# Nanobody swaps against a Planctomycetia SET domain

A polar protein surface is already well served by water, so a binder has to replace the hydrogen bonds it displaces while fitting closely enough to gain from burial. That was the problem at this site on a SET domain-containing protein from Planctomycetia, where loops and short helices mixed charged side chains with aromatic ones. Every structure and change in binding described here was computed, and none was measured.

Target sequence, possibly one domain of the full protein: MWGFFVSEPGRGRLEPGGSNRMGTNQPDLIVRKVRGMGRGVFAGRAFRKGEVIEVCPVVRIEPTPTGSLGSLDHYVFKWGTNGSLAVALGYGSLYNHSAVANARFSPRLAKDDIVFRASRDIAAGEQILIDYEWTEDDYAAFRSPAK

Starting nanobody (VHH): QVQLVESGGGLVQAGGSLRLSCAVSGRTSSINIAGWFRQAPGKEREFVAGIAWYSDKTYVADSAKGRFTISRDNAKNSVYLQMDSLKPEDTALYYCAADAAKGGSLRVRSDRYNYWGQGTQVTVSS

Backbone model:
Amino acid sequence: MWGFFVSEPGRGRLEPGGSNRMGTNQPDLIVRKVRGMGRGVFAGRAFRKGEVIEVCPVVRIEPTPTGSLGSLDHYVFKWGTNGSLAVALGYGSLYNHSAVANARFSPRLAKDDIVFRASRDIAAGEQILIDYEWTEDDYAAFRSPAK
Amino acid sequence: QVQLVESGGGLVQAGGSLRLSCAVSGRTSSINIAGWFRQAPGKEREFVAGIAWYSDKTYVADSAKGRFTISRDNAKNSVYLQMDSLKPEDTALYYCAADAAKGGSLRVRSDRYNYWGQGTQVTVSS
């Protein structure tokens, strides 16, 4: 197989477990600068559709009188319906947006975490992207009593 | 970090049209959704229209459906509200707003938006 050991450049040493992975000491998730987007999270290995990428504990932030958290404004998730916000630990607050995202996030309010899961196969080196988007459910929830 | 400046308000006769503009500057990569709210004297601020920053999916309040269109120009980082068939009850101070927080519900609520402009007055005479 002409490209077997060359198709994954890196250390090129004897591999733990005979894996196709080159650079087996690479982290699964890699932070890089992304032009126009700040920092982003990249796959250090392939993820299969449906695979859990990361489970991120969150730190809750209660609503503030000013409504602004300074630089944290860029890193928060809406948390429940009472105006609370959350910062995801691990890499959870660093995933960038795409309308054609390759991952999705699922808040678990009772567990105070967010599950990030591949929504399609993600190749090593690919940026992991989630959809931040407005949904029709947001509009329906507005019509519910949530004072 | 994000600045919003509205323009395009003014006095117009009933049945007329106006186009509001909102120039967005600063760290725009953090914005998820932008929208327009309005507030008439003695009333609470109400949602008019919203647009998802990246997908251009739009939502328009029932009171404005068929008359108002929200759009944006990615190259200019601007959001527009085209208002047609204006009525005297559309008279209000119109605010541009942007929401940076990811996910969630209730984006039609004004307390969910982090950034606000100063507003532009629209007055519709009968």
């Amino acid at each position: 197989m002409w490209g077997f050991f060359v198709s994954e450049p890196g250390r090129g040493r004897l591999e733990p477990g005979g894996s196709n992975r080159m650079g087996t000491n690479q982290p699964d998730l890699i932070v890089r600068k992304v032009r126009g987007m700040g920092r982003g999270v990249f796959a250090g290995r392939a993820f299969r559709k449906g695979e859990v990428i990361e489970v991120c504990p969150v730190v809750r932030i209660e609503p503030t009188p000013t409504g602004s958290l300074g630089s944290l404004d860029h890193y928060v998730f809406k948390w429940g319906t009472n105006g609370s916000l959350a910062v995801a630990l691990g890499y959870g607050s660093l995933y960038n947006h795409s309308a054609v995202a390759n991952a999705r996030f699922s808040p678990r309010l009772a567990k105070d975490d967010i599950v990030f899961r591949a929504s399609r196969d993600i190749a090593a080196g690919e940026q992991i992207l989630i959809d931040y988007e407005w949904t029709e459910d947001d509009y329906a929830a507005f019509r519910s009593p949530a004072k | 970090q994000v600045q919003l400046v509205e323009s395009g308000g003014g006095l117009v006769q009933a049945g007329g049209s106006l186009r509001l503009s909102c120039a967005v500057s600063g760290r725009t990569s953090s914005i998820n959704i932008a929208g327009w709210f309005r507030q008439a004297p003695g009333k609470e601020r109400e949602f008019v229209a919203g647009i998802a920053w990246y997908s251009d999916k739009t939502y328009v309040a029932d009171s404005a459906k068929g008359r108002f269109t929200i759009s944006r120009d990615n190259a200019k980082n601007s959001v527009y509200l085209q208002m047609d068939s204006l009525k005297p009850e559309d008279t209000a101070l119109y605010y541009c707003a942007a929401d940076a927080a990811k996910g969630g519900s209730l984006r039609v609520r004004s307390d969910r938006y982090n950034y606000w402009g100063q507003g532009t007055q629209v007055t519709v005479s009968s």

Numbering runs sequentially along each chain, without an antibody scheme. The binder initially met the target's H74 with CDR1, its H97 and E133 with CDR2, and its D73 to K78 stretch with CDR3. Each step was made on the current lead, meaning the best design up to that point.

## 1. R107K and N114D

With R107K and N114D in CDR3, the binder was predicted to perform worse than the starting design. Its R107 had only grazed the target's Y132, E133 and D138, while its N114 had hydrogen-bonded to the target's G67 backbone. The variant could not be placed reliably. Aspartate cannot donate a hydrogen bond as asparagine does and might have been repelled by the target's D73, but neither swap was tested alone.

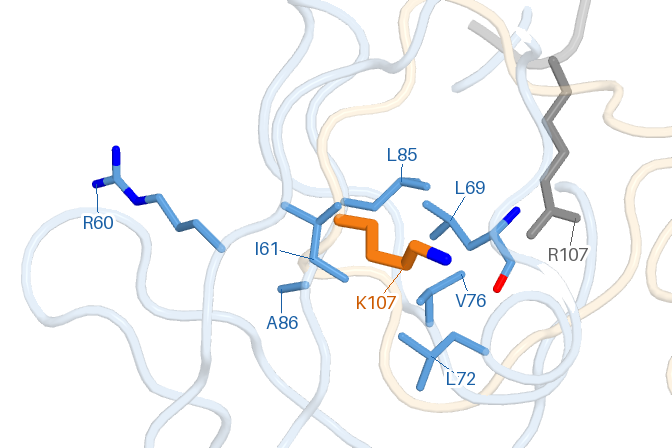
R107K, with the variant laid onto the earlier pose, shows the old side chain in gray, the new one in orange and target residues including L69, V76 and L85 in blue. The close-ups each come from a single predicted structure, whose polar contacts are dashed; the discussion ignores those that don't recur across predictions.

## 2. Y54F and S55T

The form carrying Y54F and S55T in CDR2 was expected to grip the target less tightly. The binder's Y54 had rested against the target's H97, and its S55 had hydrogen-bonded to the target's E133 through both backbone and side chain. No dependable pose emerged. Losing a hydroxyl or adding a branching methyl could each have disturbed this polar patch, conservative as both swaps looked.

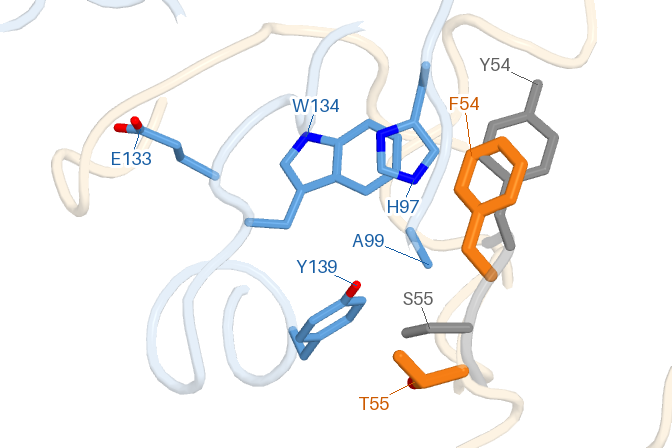
Y54F and S55T are shown with the target's H97, E133 and W134.

## 3. A52V

With A52V in CDR2, the modelled hold on the target stayed about the same, and the lead was unchanged. Valine touched the target's E133 just as alanine had. Elsewhere the binder's Y115 gained contact with the target's S68, while S55 lost its backbone bond to the target's E133. The extra bulk appeared tolerable but found no new partner.

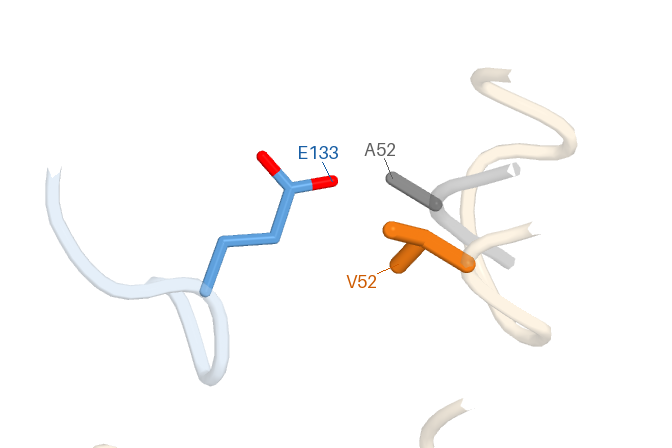
A52V is shown beside the target's E133.

## 4. A101F

The A101F swap in CDR3 compromised predicted affinity. The binder's alanine had nestled against the target's V76 and K78, whereas the phenylalanine variant had no trustworthy placement. A space that suited a methyl group was probably too tight for a ring.

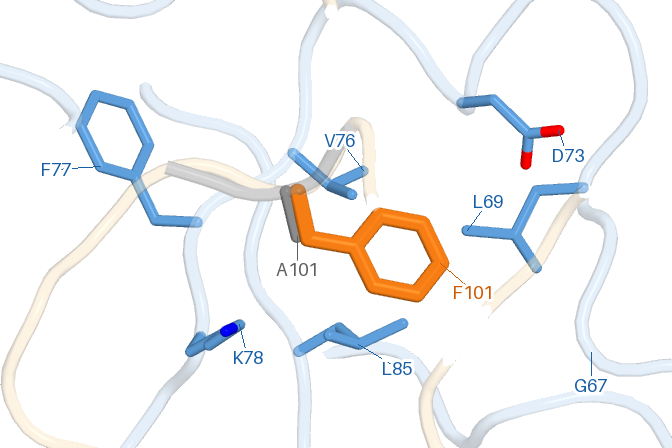
A101F is shown with target residues including V76, F77, K78 and L85.

## 5. Y54R and A100S

Y54R in CDR2 and A100S in CDR3 were thought to leave the nanobody better able to bind, and both entered the lead. Arginine kept tyrosine's contact with the target's H97 and added a salt bridge and a backbone hydrogen bond to its E133. The binder's A100 had only brushed the target's D73 and V76, but serine settled against D73 and hydrogen-bonded to its backbone. Both swaps supplied plausible polar partners, so the gain could not be assigned to either.

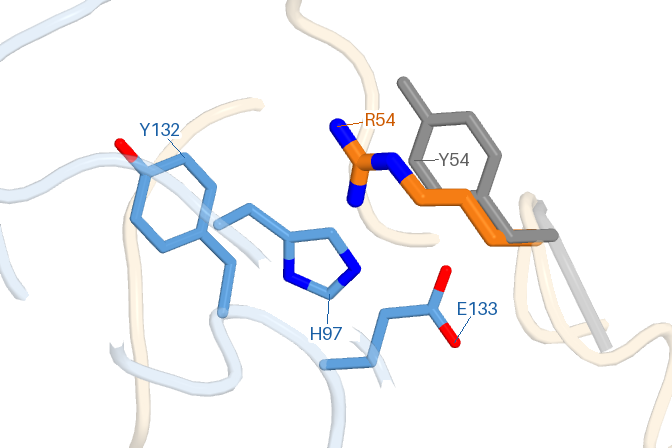
Y54R is shown with the target's H97, Y132 and E133, the old binder laid onto the new pose.

## 6. N114R

Introducing N114R in CDR3 gave tighter computed binding, and the swap was carried forward. Asparagine had by then merely touched the target's G67. Arginine hydrogen-bonded to that residue's backbone, lay against the target's L85 and formed a salt bridge with its D73. The long, positive side chain apparently served all of these partners at once, outweighing losses that included the salt bridge from the binder's D99 to the target's K78.

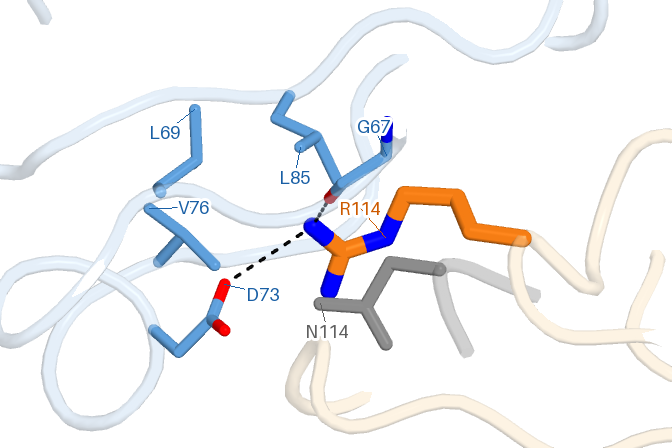
N114R is shown with target residues including G67, D73 and L85.

## 7. R54N and R114N

The form with R54N and R114N was predicted to perform far worse than the current lead. The binder's N54 still touched the target's H97 but let go of E133. Its N114 kept only a hydrogen bond to the target's D73, losing G67 and L85. Shorter, neutral amides evidently could not replace the arginines' reach and salt bridges, though each position's share was unresolved.

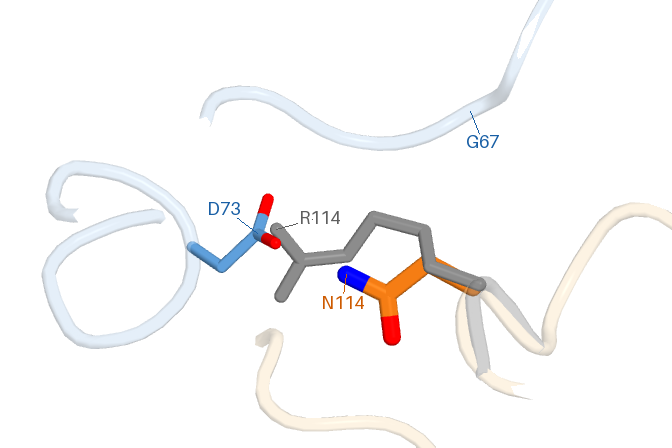
R114N is shown with the target's G67 and D73, the old binder laid onto the new pose.

## 8. G103W

The G103W form, altered in CDR3, was modelled as gripping less tightly. Tryptophan kept glycine's backbone bond with the target's Y132 and added contact with its K78 and W134. However, the pose shifted, and the binder's W53 lost a backbone bond to the target's E133. Making room for the ring may have cost more than the new contacts returned.

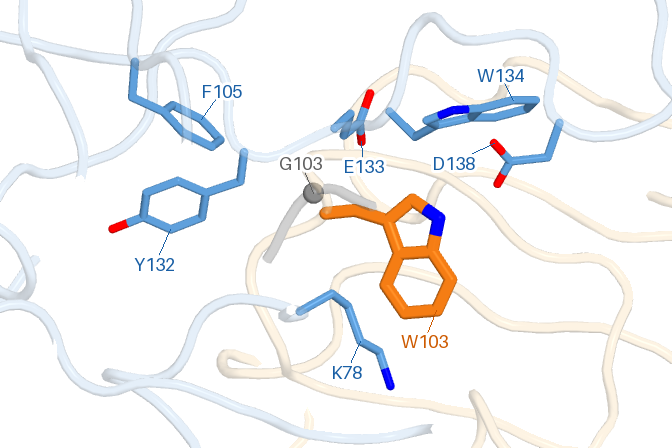
G103W is shown with target residues including K78, Y132 and W134.

## 9. K102G and G103I

With K102G and G103I in CDR3, the predicted hold loosened greatly. The binder's K102 had hydrogen-bonded to the target's H74 backbone, paired backbones with V76 and K78, and lain against Y75, F77 and Y132. Its G103 had bonded to the target's Y132 backbone. The variant found no reliable pose. Removing the lysine probably emptied an aromatic-lined site, but the branched isoleucine could also have distorted the loop.

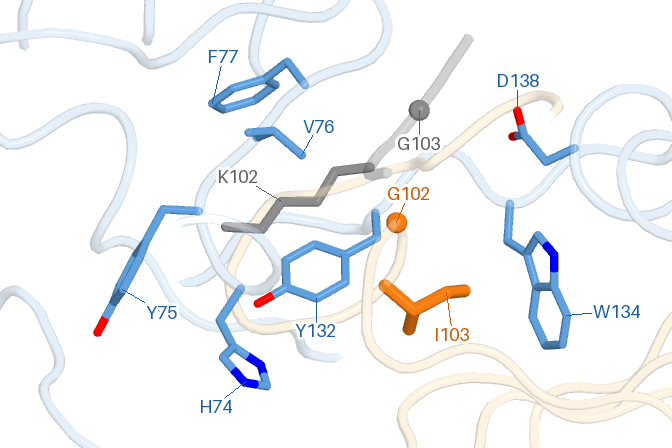
K102G and G103I are shown with target residues including H74, Y75, F77 and Y132.

## 10. S29F and D99E

S29F in CDR1 and D99E in CDR3 together boosted predicted affinity, and both joined the lead. Neither old residue had a steady target contact at this stage. Phenylalanine now leaned on the target's H74, while glutamate lay along its K78 and restored the salt bridge there. The binder's R27 also picked up the target's G70. An aromatic neighbor for histidine and a longer acid for lysine both made sense, but their effects were not separated.

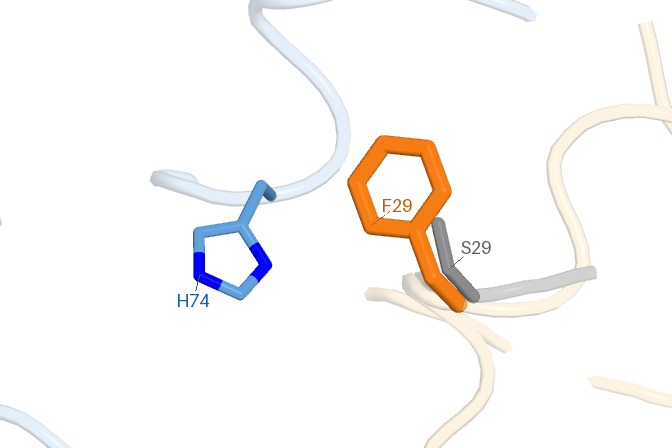
S29F is shown beside the target's H74.

## 11. Y115R

Y115R in CDR3 was expected to leave the nanobody less able to bind. Tyrosine had touched the target's G67 and S68 and hydrogen-bonded to D73 and the G67 backbone. Arginine retained G67 and made a salt bridge with D73, but lost S68, and the binder's R27 left the target's G70. Since the binder's R114 already paired with that aspartate, another positive charge may have offered less than the ring had.

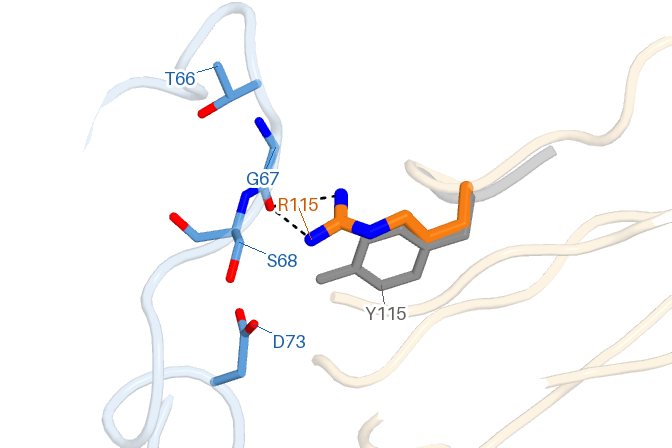
Y115R is shown with the target's T66, G67, S68 and D73.

## 12. V108A

Introducing V108A in CDR3 gave looser computed binding. Neither valine nor alanine had a steady target contact, and the contacts did not clearly explain the result. The binder's R27 lost its bond to the target's G70, while G103 regained one to the target's Y132. Valine may have helped to support the loop's shape.

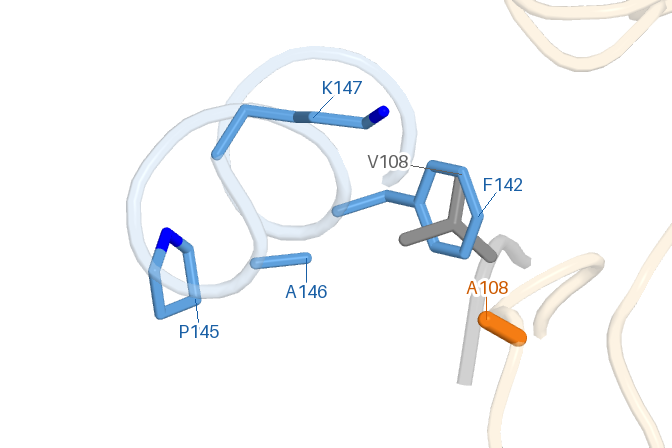
V108A is shown with the target's F142, P145, A146 and K147.

## 13. R54Y and A101G

The form with R54Y and A101G was predicted to perform worse than the current lead. Tyrosine kept contact with the target's H97 and E133, retained the backbone bond and reached Y132, but could not form the salt bridge. Glycine only skimmed the target's V76, F77 and K78, which alanine had met closely. Either the missing charge or the missing methyl could have accounted for the decline.

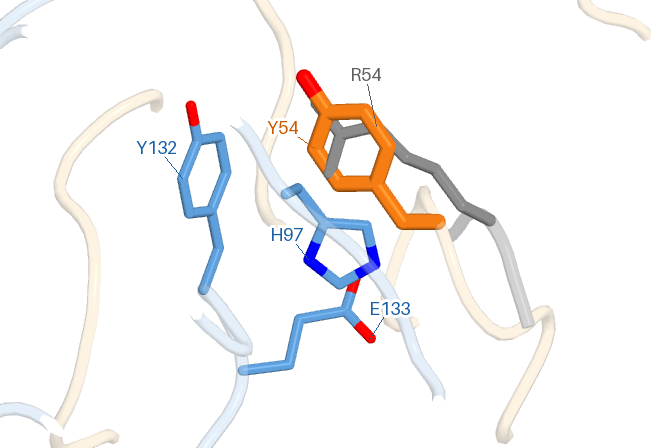
R54Y is shown with the target's H97, Y132 and E133.

## 14. R54P

The R54P form was expected to grip the target far less tightly. Proline kept contact with the target's H97 but lost every link to E133. It has neither a charge nor a backbone NH, and it may also have bent CDR2. Asparagine had likewise lost E133 in a sharply weaker variant, which suggested that touching H97 alone was insufficient.

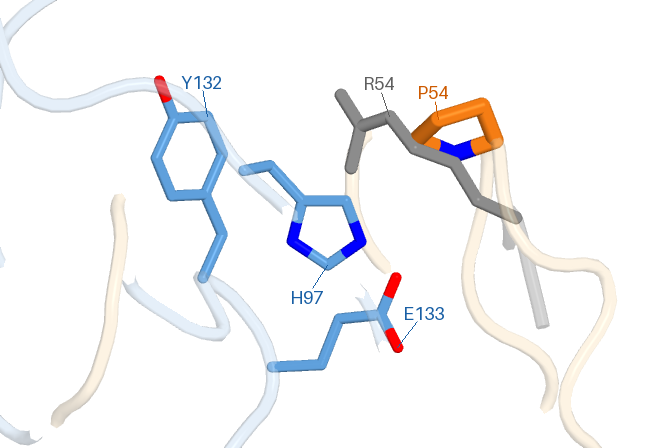
R54P is shown with the target's H97, Y132 and E133.

## 15. R112Y

With R112Y in CDR3, the modelled hold tightened, and the swap was kept. Arginine had made only glancing contact with the target's K78. Tyrosine lay against that lysine and bonded to it through the backbone, while the binder's D111 gave up its own backbone bond there. A neutral ring probably suited the lysine's hydrocarbon stem better than a neighboring positive charge did.

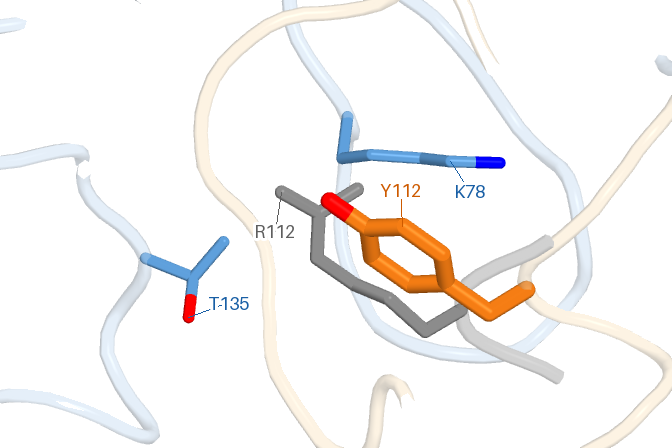
R112Y is shown with the target's K78 and T135.

## The final design

The best design came from step 15 and carried S29F, Y54R, D99E, A100S, R112Y and N114R. It was predicted to bind far better than the start, with a confidently modelled interface.

Final sequence: QVQLVESGGGLVQAGGSLRLSCAVSGRTFSINIAGWFRQAPGKEREFVAGIAWRSDKTYVADSAKGRFTISRDNAKNSVYLQMDSLKPEDTALYYCAAESAKGGSLRVRSDYYRYWGQGTQVTVSS

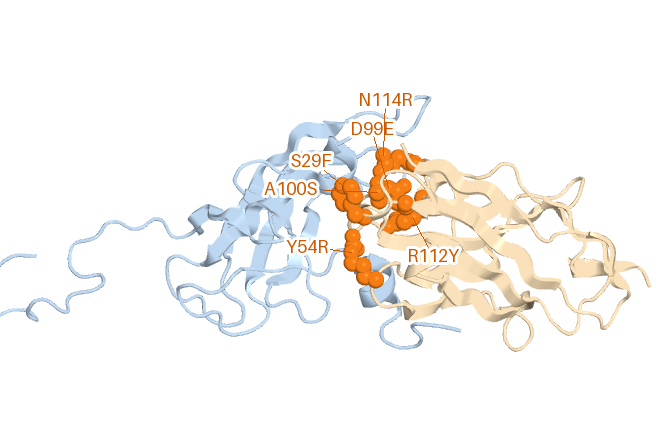
The final complex is shown with the target in pale blue, the binder in pale orange and the side chains that differ from the start as orange spheres.

## What this target wants from a binder

The predictions favored long, positive side chains facing the target's acids: binder R54 at E133 and R114 at D73. Beside the target's K78 they favored tyrosine at binder position 112. They also supported glutamate at 99, phenylalanine at 29 against the target's H74, and serine at 100 against its D73, though each arrived in a paired swap.

At the center, the models favored keeping binder K102 against the target's F77 and Y132, flanked by small A101 and G103. Binder S55 hydrogen-bonded to the target's E133, and Y115 to its D73. In the final model, binder R107 also formed salt bridges with the target's D137 and D138, but its contribution was never isolated.

The predictions argued against large rings at binder positions 101 and 103, proline at 54, arginine at 115 and trimming V108 to alanine. They favored an added charge or ring where it reached a suitable partner without displacing what already fitted.